A phenylalanine sits in a loop just beyond the end of a helix, and several side chains of a nanobody gather around its ring. It belongs to our target, the mannitol repressor of an unclassified Acinetobacter.

Here is the target sequence: MQDFDSYQEKMKLKHPKIFENASKVSNLFGESDRGATLIAAAILEYQLEEILFSFFRDIKSAKELLNGFNAPLGTFSSKIKISHALGLIEDDEYNQIEIFRKIRNQFAHEFNSLSFESKGVKERIINLSKPIDKTYGMRECFDSWFLTLNSSLLFRAEIIRKEKRKTRIFTNKPIRCNIVELKDKPIKK

And here is the starting nanobody: QVQLQESGGGLVQPGGSLRLSCAASGSSISNFHIGWYRQAPGKQREQVATIYFNGNERYADSVKGRFTISRDNAKNTVYLQMNSLKPEDTAVYYCNAREYVGGLLFPESWGQGTQVTVSS

The two are predicted to dock like this:
């Protein structure tokens, strides 16, 4: 449709990160349960990284925490915990992202015959989807809740960036205050 | 707003074939996820097959290898080819459509259903 194509071009120009996110999300559709889980987890981790970058100061130490070899906050689990501890995601969002992470870990530990209908995975999806709509299979429930969670986080980094937080200055010391010398002159160095 | 009309249901013997059609009007289906669901008496409605806007397909395990979903954008129609039919395939079959725009799935539209009966 020409109207649909024009709408997509407007979305791309106004909100390039939303279009980028929608493009990544489209790779989930029709995938195996394992593939969908890996894609969903990767997208959620990327969104948390964007949220954390928008919260942290734009400085080298912040980048080193999140990216690079042995980055302390370089894992999905660490990004979830720090985002929640800083109040950048809500309790419900934290719980939902944790369920997606646990499902991803189940697929990582098991390479045979695992699906969303498998007992352990199914129980996690049911907890994600309470109350359950039994019209839908577990894959549809997974997809629906992922899309809901993804959309709730979609503008989060922008909201956080617009908070315009300032670097604190601690007023009990002047900037560049001198070291107080003792009467007996301390040991040199 | 998309409207959906199912057709092609009927009575068929075990091992037979039927082709269901889901004709859409009011909107082009090229950016929609279209799915077939079925509901047998006393049972919950279940997913049968889905074709996504990107052309990927997904099937319930119970129908893999026997059913094929396809889309004809020129006719604005989605088909479900059902081969090797079994008595447990007896149900009312519904099509369902959800538009995907900007990373969002919009609320679903349902057809009225078509009866498929597999019996000797």
């Amino acid at each position: 449709m020409q109207d649909f194509d024009s709408y997509q071009e407007k979305m791309k120009l106004k909100h390039p990160k939303i279009f980028e996110n929608a493009s990544k999300v489209s790779n989930l559709f029709g995938e195996s349960d394992r593939g969908a889980t890996l894609i969903a987890a990767a997208i959620l981790e990327y969104q948390l990284e964007e949220i954390l970058f928008s919260f942290f100061r734009d400085i080298k130490s912040a980048k080193e925490l999140l990216n690079g070899f042995n980055a302390p906050l370089g894992t999905f689990s660490s990004k979830i915990k720090i985002s929640h501890a800083l109040g950048l995601i809500e309790d419900d969002e934290y719980n939902q992202i944790e369920i997606f992470r646990k499902i991803r870990n189940q697929f990582a530990h098991e390479f045979n015959s695992l699906s969303f209908e498998s007992k352990g995975v199914k129980e996690r999806i049911i907890n994600l989807s309470k109350p359950i709509d039994k019209t839908y299979g577990m894959r549809e429930c997974f997809d629906s809740w992922f899309l809901t969670l993804n959309s709730s986080l979609l503008f989060r980094a922008e909201i956080i960036r617009k908070e315009k937080r300032k670097t604190r200055i601690f007023t009990n010391k002047p900037i560049r205050c001198n070291i107080v010398e003792l009467k007996d002159k301390p040991i040199k160095k | 707003q998309v409207q959906l009309q199912e057709s092609g249901g009927g009575l068929v013997q075990p091992g037979g074939s039927l082709r269901l059609s889901c004709a859409a009007s009011g909107s082009s289906i090229s950016n929609f996820h279209i799915g077939w669901y079925r509901q047998a008496p006393g049972k919950q409605r279940e997913q049968v097959a889905t074709i996504y806007f990107n052309g990927n397909e997904r099937y319930a395990d119970s129908v893999k290898g026997r059913f094929t979903i396809s889309r004809d954008n020129a006719k604005n129609t989605v088909y479900l080819q059902m081969n090797s039919l079994k008595p447990e395939d007896t149900a009312v079959y519904y099509c369902n459509a959800r538009e995907y725009v900007g990373g969002l799935l919009f609320p679903e539209s349902w057809g009225q259903g078509t009866q498929v009966t597999v019996s000797s």

We number sequentially along each chain, without an antibody numbering scheme. All the structures and effects you will meet come from computation, not from experiment.

That phenylalanine is the target's Phe29. Around it lie the binder's His33 from CDR1, Tyr52 and Phe53 from CDR2, and Tyr100 from CDR3. Nearby, the binder's Arg58 forms a salt bridge with the target's Asp33, while the framework leans on the target's Lys134, Thr135, Tyr136 and Glu140. In each round, a script mutates the best binder so far, which we call the incumbent.

We begin in CDR3 with E99R and L104M. Glu99 only grazes the target's Phe4, and Leu104 its Ser151. Adding this pair should make binding tighter, so it becomes the incumbent. Arg99 finds no steady partner and Met104 still just brushes Ser151, so the contacts leave the gain unexplained.

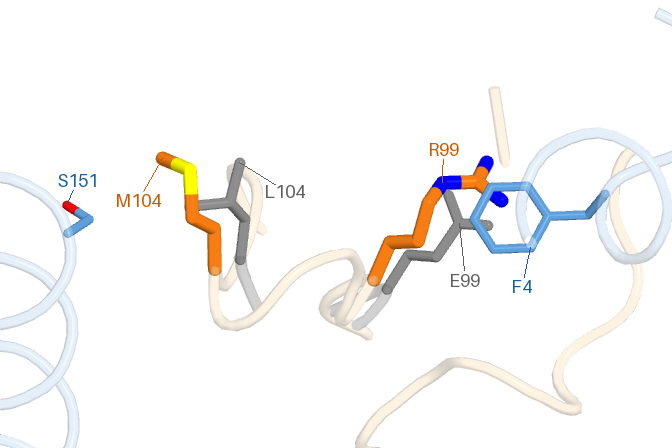
L104M and E99R near the target's Phe4 and Ser151, with old side chains gray, new ones orange and target residues blue. In every panel, a dashed line is a polar contact in that particular model; the text goes by what most predictions agree on, which may be fewer bonds.

Next come Y52R and G103D. Tyr52 rests on the target's Phe29 and Gly30, while Gly103 skims its Ala22 and Leu147. The pair makes predicted binding far weaker and is dropped. No reliable pose emerges. Both mutations bring charge to largely nonpolar surface, and either could be responsible.

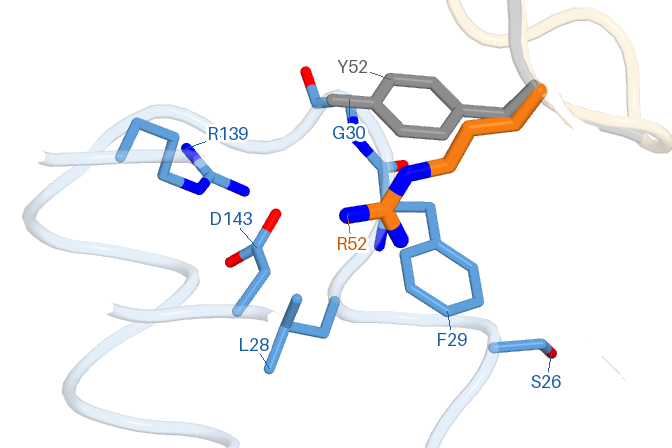
Y52R, laid onto the earlier pose, near the target's Phe29, Gly30 and Arg139.

Round three combines F53L, N54Q, N96D and V101M. Phe53 lies against the target's Ser26 and Phe29, and Asn54 hydrogen-bonds to the Ser26 backbone. Asn96 hardly reaches the target's Tyr136, and Val101 has no steady contact. This variant is predicted to bind far less tightly than the incumbent, which stays. Its placement is uncertain, perhaps because a ring is lost and a hydrogen-bonding side chain lengthened.

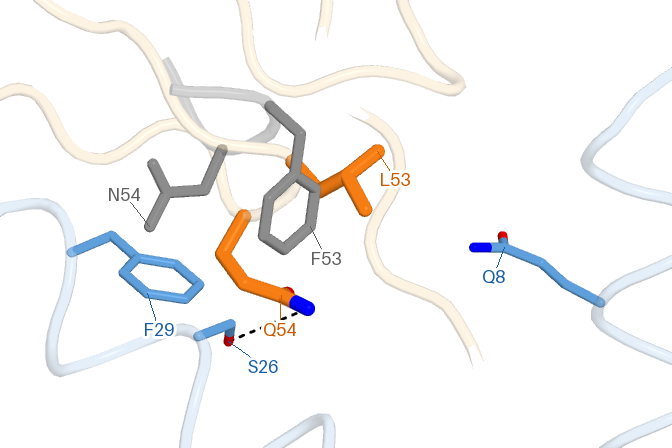
N54Q and F53L beside the target's Ser26 and Phe29.

Now consider Y100F, G102F and F106T, all in CDR3. Tyr100 touches the target's Phe29 and hydrogen-bonds to its Ala22 backbone. Gly102 grazes the target's Ile18 and Ala22, and Phe106 holds nothing steadily. Adding these should tighten binding, and we keep them.

Phe100 gives up the hydrogen bond but nestles against Ala22, Val25 and Phe29. Phe102 reaches the target's Tyr7, Met11, Ile18 and Phe19, and Thr106 stays free. The binder's Arg58 gains a hydrogen bond to the target's Glu31 backbone, while some framework contacts lapse. Covering that greasy patch plausibly helps, though we cannot divide the credit.

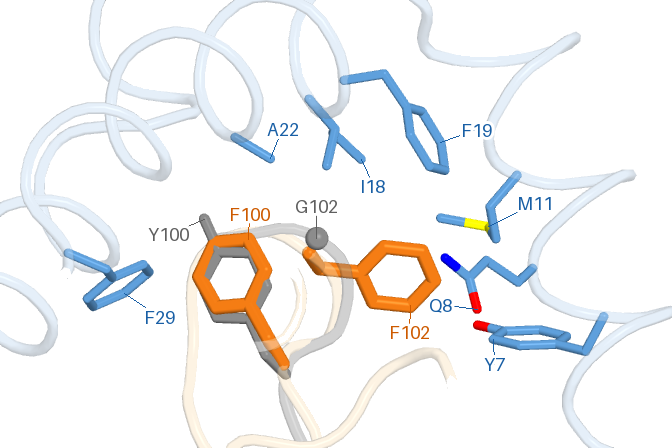
Y100F and G102F among the target's Tyr7, Met11, Ile18, Phe19, Ala22 and Phe29.

Round five brings Y52G, F53Q, E57N and F102L. Tyr52 and Phe53 flank the target's Phe29, Glu57 brushes its Gly30, and Phe102 covers the patch we just met. The set makes computed binding much weaker, so we discard it. There is no trustworthy pose to inspect, but removing so much aromatic surface is a likely cause.

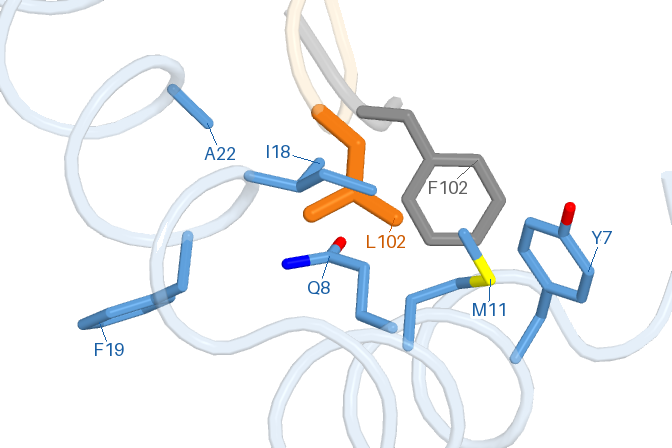
F102L beside the target's Tyr7, Met11, Ile18 and Phe19.

Then we have Y52V and L105Y. Tyr52 sits on the target's Phe29 and Gly30, and Leu105 on its Leu147. The variant is expected to bind less tightly than the incumbent and is set aside. Val52 scarcely reaches Phe29, while Tyr105 touches both Phe29 and Leu147. The binder's Asn54 and Asn56 lose their backbone hydrogen bonds to the target's Ser26 and Phe29, although new bonds form elsewhere. The grip of CDR2 seems to have shifted.

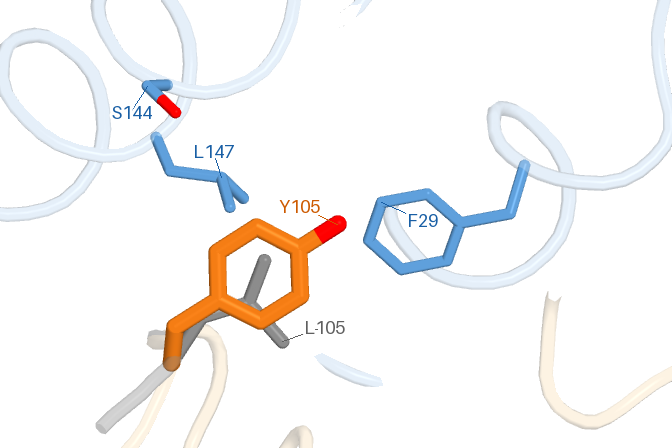
L105Y near the target's Phe29, Ser144 and Leu147.

Round seven is a single mutation, E108P. In CDR3, Glu108 lies against the target's Tyr136 and hydrogen-bonds to it. Adding the proline should make binding tighter, and it joins the incumbent. Pro108 itself hardly touches Tyr136. However, the binder's Tyr37 and Gln47 regain the target's Tyr136 and Glu140 respectively, and its Asn54 adds a hydrogen bond to the Phe29 backbone. Proline restricts the backbone, so it may hold CDR3 in a shape that seats the rest better.

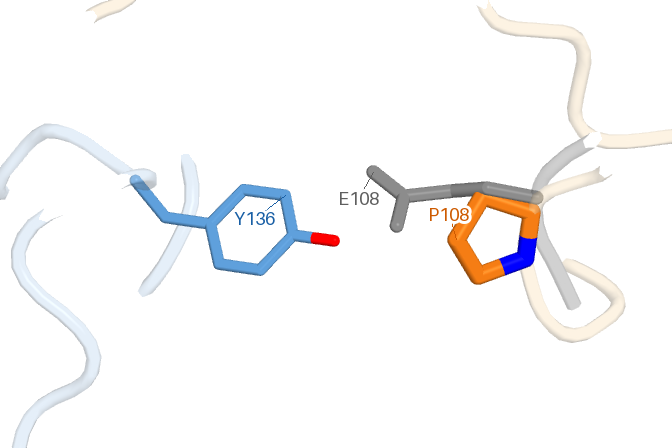
E108P next to the target's Tyr136.

Next are H33M, N54Y, F100M and F102Y. His33 touches the target's Phe29, and Asn54 bonds to the backbone there and at Ser26. Phe100 covers the target's Ala22, Val25 and Phe29, and Phe102 the patch around its Met11. Together these make predicted binding far weaker, and none is kept. With no dependable pose and so many contacts altered, we cannot name a culprit.

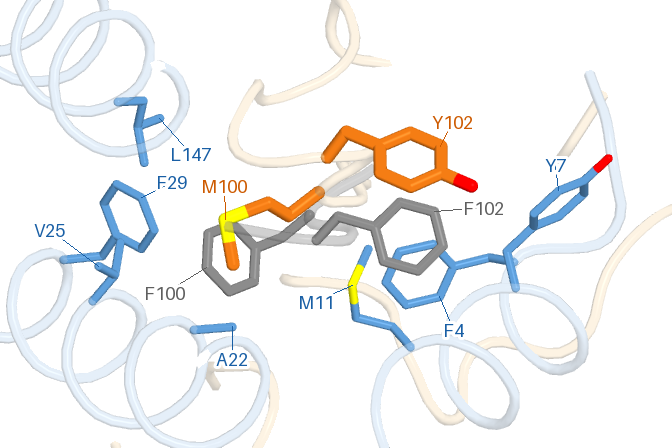
F102Y and F100M near the target's Tyr7, Met11, Ala22, Val25 and Phe29.

Round nine tries H33W, Y52R and R58H. His33 and Tyr52 both meet the target's Phe29. Arg58 lies along its Gly30 and Arg139, bonds to the Glu31 backbone and pairs with Asp33. This variant is modelled to bind much less tightly, so the incumbent stands. Again the pose is unresolved. Arg52 has now appeared twice with this result, though never alone, and histidine is probably too short and too seldom charged to keep the salt bridge.

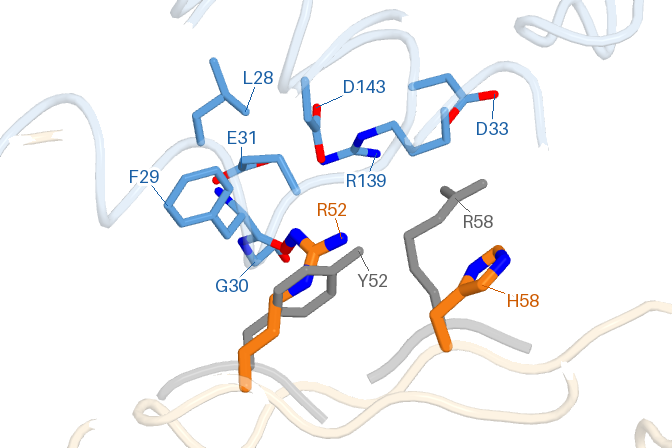
R58H and Y52R near the target's Phe29, Gly30, Glu31, Asp33 and Arg139.

We move to F53Y, R58N and V101I. Phe53 contacts the target's Ser26 and Phe29, Arg58 holds its Glu31 and Asp33, and Val101 now rests on its Phe4. Adding these should weaken binding, and we leave them behind. Tyr53 and Ile101 keep the old partners, but Asn58 merely brushes the target's Arg139. Some contacts of the binder's Asn54 and Met104 also go. The lost salt bridge is the natural suspect: it may be worth having even with a like charge, Arg139, close by.

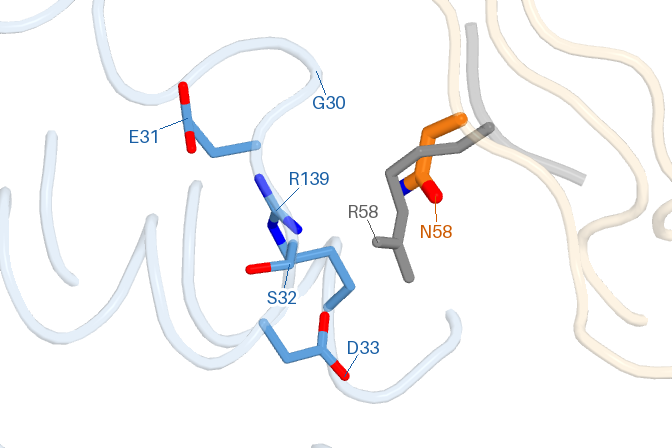
R58N near the target's Glu31, Asp33 and Arg139.

Round eleven offers S28P, N31R, R99E and G103V. In CDR1, Ser28 and Asn31 have no steady partners at this point. Arg99 has settled on the target's Phe4, and Gly103 skims its Ala22 and Leu147. The set makes predicted binding stronger and is carried forward.

Pro28 remains out of contact, while Arg31 and the restored Glu99 both lie against Phe4. Val103 fits among the target's Asn21, Ala22, Ser151 and Leu154. It plausibly fills a space between helices that glycine leaves empty, although it arrives in company.

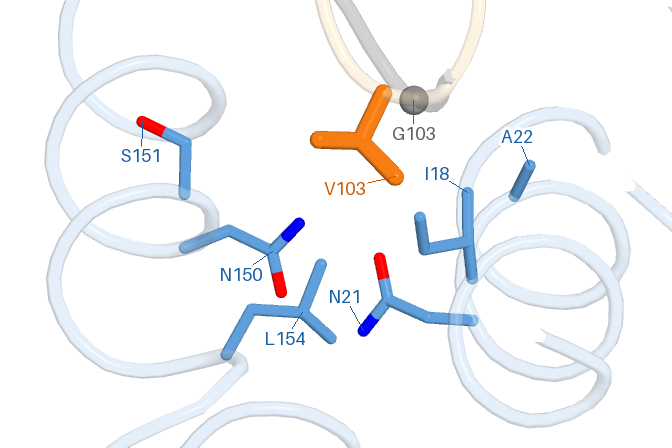
G103V among the target's Asn21, Ala22, Ser151 and Leu154.

Now take N56H, V101F and P108M. Asn56 bonds to the target's Phe29 backbone and touches Gly30, Val101 meets its Phe4, and Pro108 grazes its Tyr136. The variant is predicted to bind far less tightly than the incumbent and is dropped. No convincing pose is found. Added bulk or the loss of proline's stiffness could each be to blame.

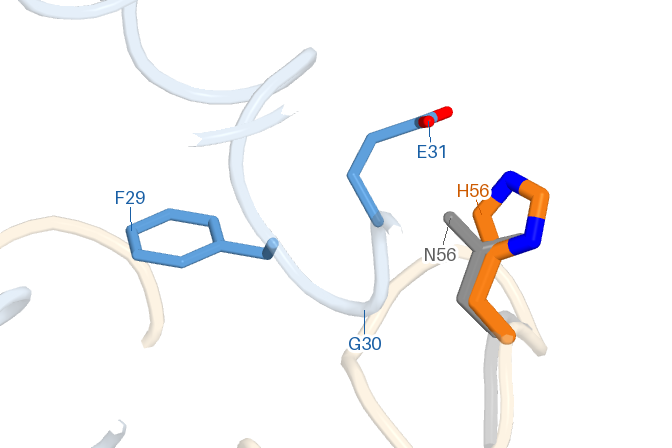
N56H, laid onto the earlier pose, beside the target's Phe29, Gly30 and Glu31.

Round thirteen changes one residue, with F100L. Phe100 spans the target's Ala22, Val25 and Phe29. Adding this mutation should make binding weaker, so phenylalanine stays. Leu100 keeps only Phe29. Being hydrophobic is apparently not enough here, and the ring's reach seems needed to bridge the helix and the loop.

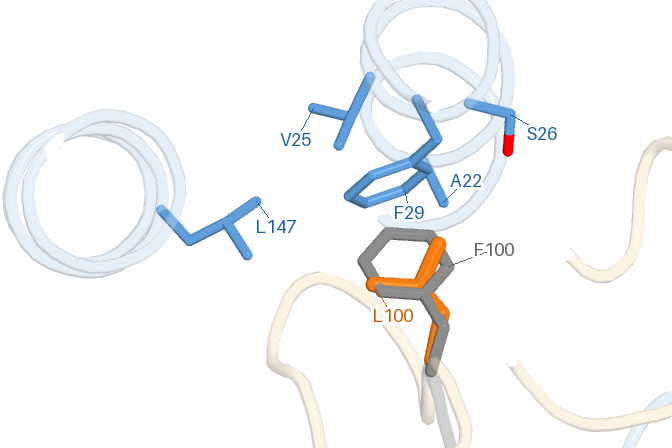
F100L near the target's Ala22, Val25 and Phe29.

Next is P108T, where the proline only brushes the target's Tyr136. The mutation makes computed binding weaker and is not kept. Thr108 does hydrogen-bond to Tyr136, as the original glutamate did. But the binder's Tyr37 loses the target's Thr135 and Tyr136, and its Gln47 loses Glu140. This suggests that loop shape matters more here than a direct hydrogen bond.

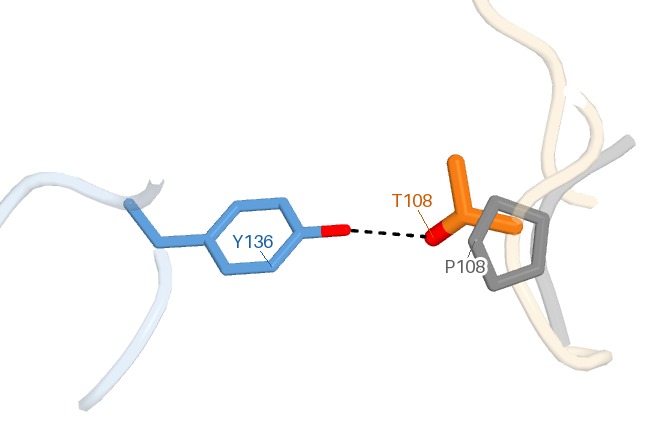
P108T next to the target's Tyr136.

Round fifteen pairs F53W with V103A. Phe53 lies on the target's Ser26 and Phe29, and Val103 among its Asn21, Ala22, Ser151 and Leu154. This variant is expected to bind much less tightly, and the incumbent holds. Trp53 only skims its partners, Ala103 retains just Ala22, and the binder's Asn54 loses its bond to the Phe29 backbone. One side chain may be too large and the other too small.

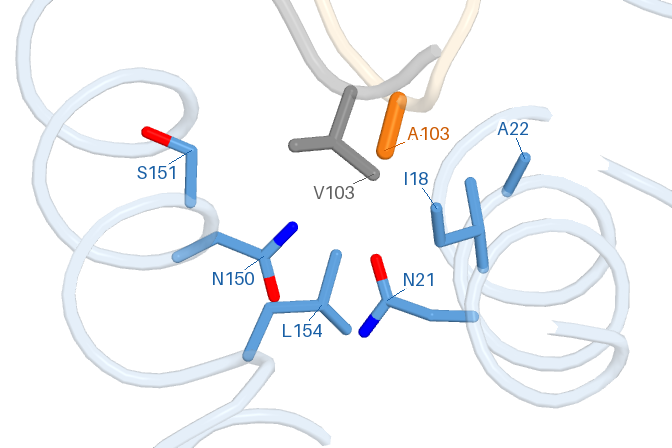
V103A near the target's Asn21, Ala22, Ser151 and Leu154.

Then come N56D and V103I. Asn56 bonds to the target's Phe29 backbone and touches Gly30, and Val103 occupies that same niche between helices. Adding the pair should make binding far weaker, so we discard it. Asp56 loses the hydrogen bond, probably because a carboxylate cannot donate one as an amide can. Ile103 keeps the valine's partners except Asn21, and the binder's Tyr37, Gln47 and Arg58 each lose some contact. Either mutation may contribute.

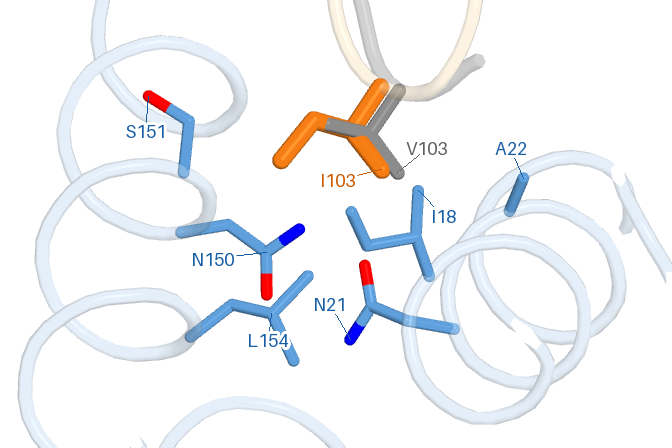
V103I near the target's Asn21, Ala22, Ser151 and Leu154.

Round seventeen is L105W, at a leucine that rests on the target's Leu147. The mutation makes predicted binding far weaker, and leucine stays. Yet Trp105 touches more of the target, adding Phe29, Asp143 and Ser144, and the binder's Phe100 gains Leu147. The contacts alone do not explain this. A large ring may crowd the interface, which would also fit the earlier tyrosine here.

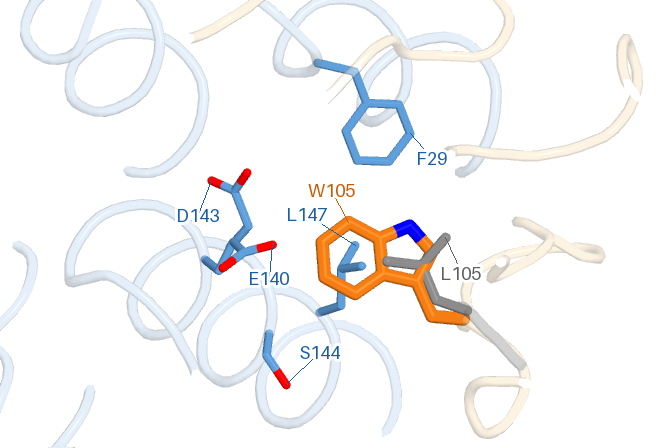
L105W among the target's Phe29, Asp143, Ser144 and Leu147.

The best design overall is therefore the one from round eleven. It carries S28P, N31R, Y100F, G102F, G103V, L104M, F106T and E108P, with position 99 back at glutamate. Its modelled interface is confident, and it is predicted to bind far more tightly than the starting nanobody.

Here is its sequence: QVQLQESGGGLVQPGGSLRLSCAASGSPISRFHIGWYRQAPGKQREQVATIYFNGNERYADSVKGRFTISRDNAKNTVYLQMNSLKPEDTAVYYCNAREFVFVMLTPPSWGQGTQVTVSS

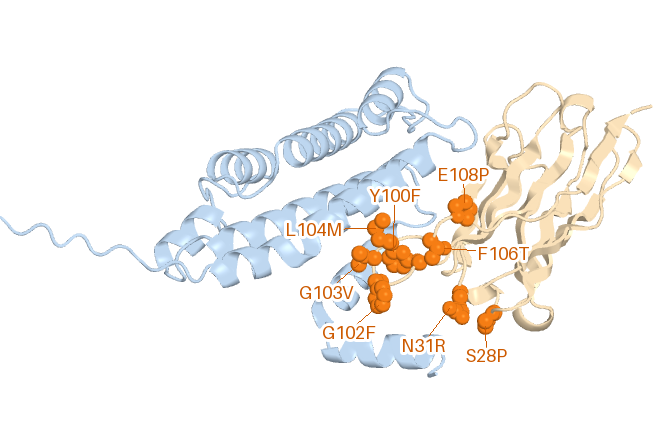
The final complex, with the target pale blue, the binder pale orange and side chains that differ from the start as orange spheres.

So what does this target want? The predictions favor rings around its Phe29, supplied by the binder's His33, Tyr52, Phe53 and Phe100. They favor amides at binder positions 54 and 56 to bond to the target's backbone, and arginine at 58 to reach its Asp33.

In CDR3, they favor phenylalanine at 102 over the target's Tyr7, Met11, Ile18 and Phe19, valine at 103 between the helices, leucine at 105 against the target's Leu147, and proline at 108. The binder's Arg31, Glu99 and Val101 gather on the target's Phe4, Met104 lies along its helix from Leu147 to Ser151, and the framework stays against its Lys134 to Glu140 stretch.

Single mutations give the firmest evidence, and they argue against leucine at binder position 100, tryptophan at 105, and trading proline at 108 for a hydrogen bond. Combined mutations suggest, less surely, avoiding new charges at 52, 56 and 103, and stripping rings from CDR2. Throughout, the predictions favor a side chain that fits its place over one that simply touches more of the target.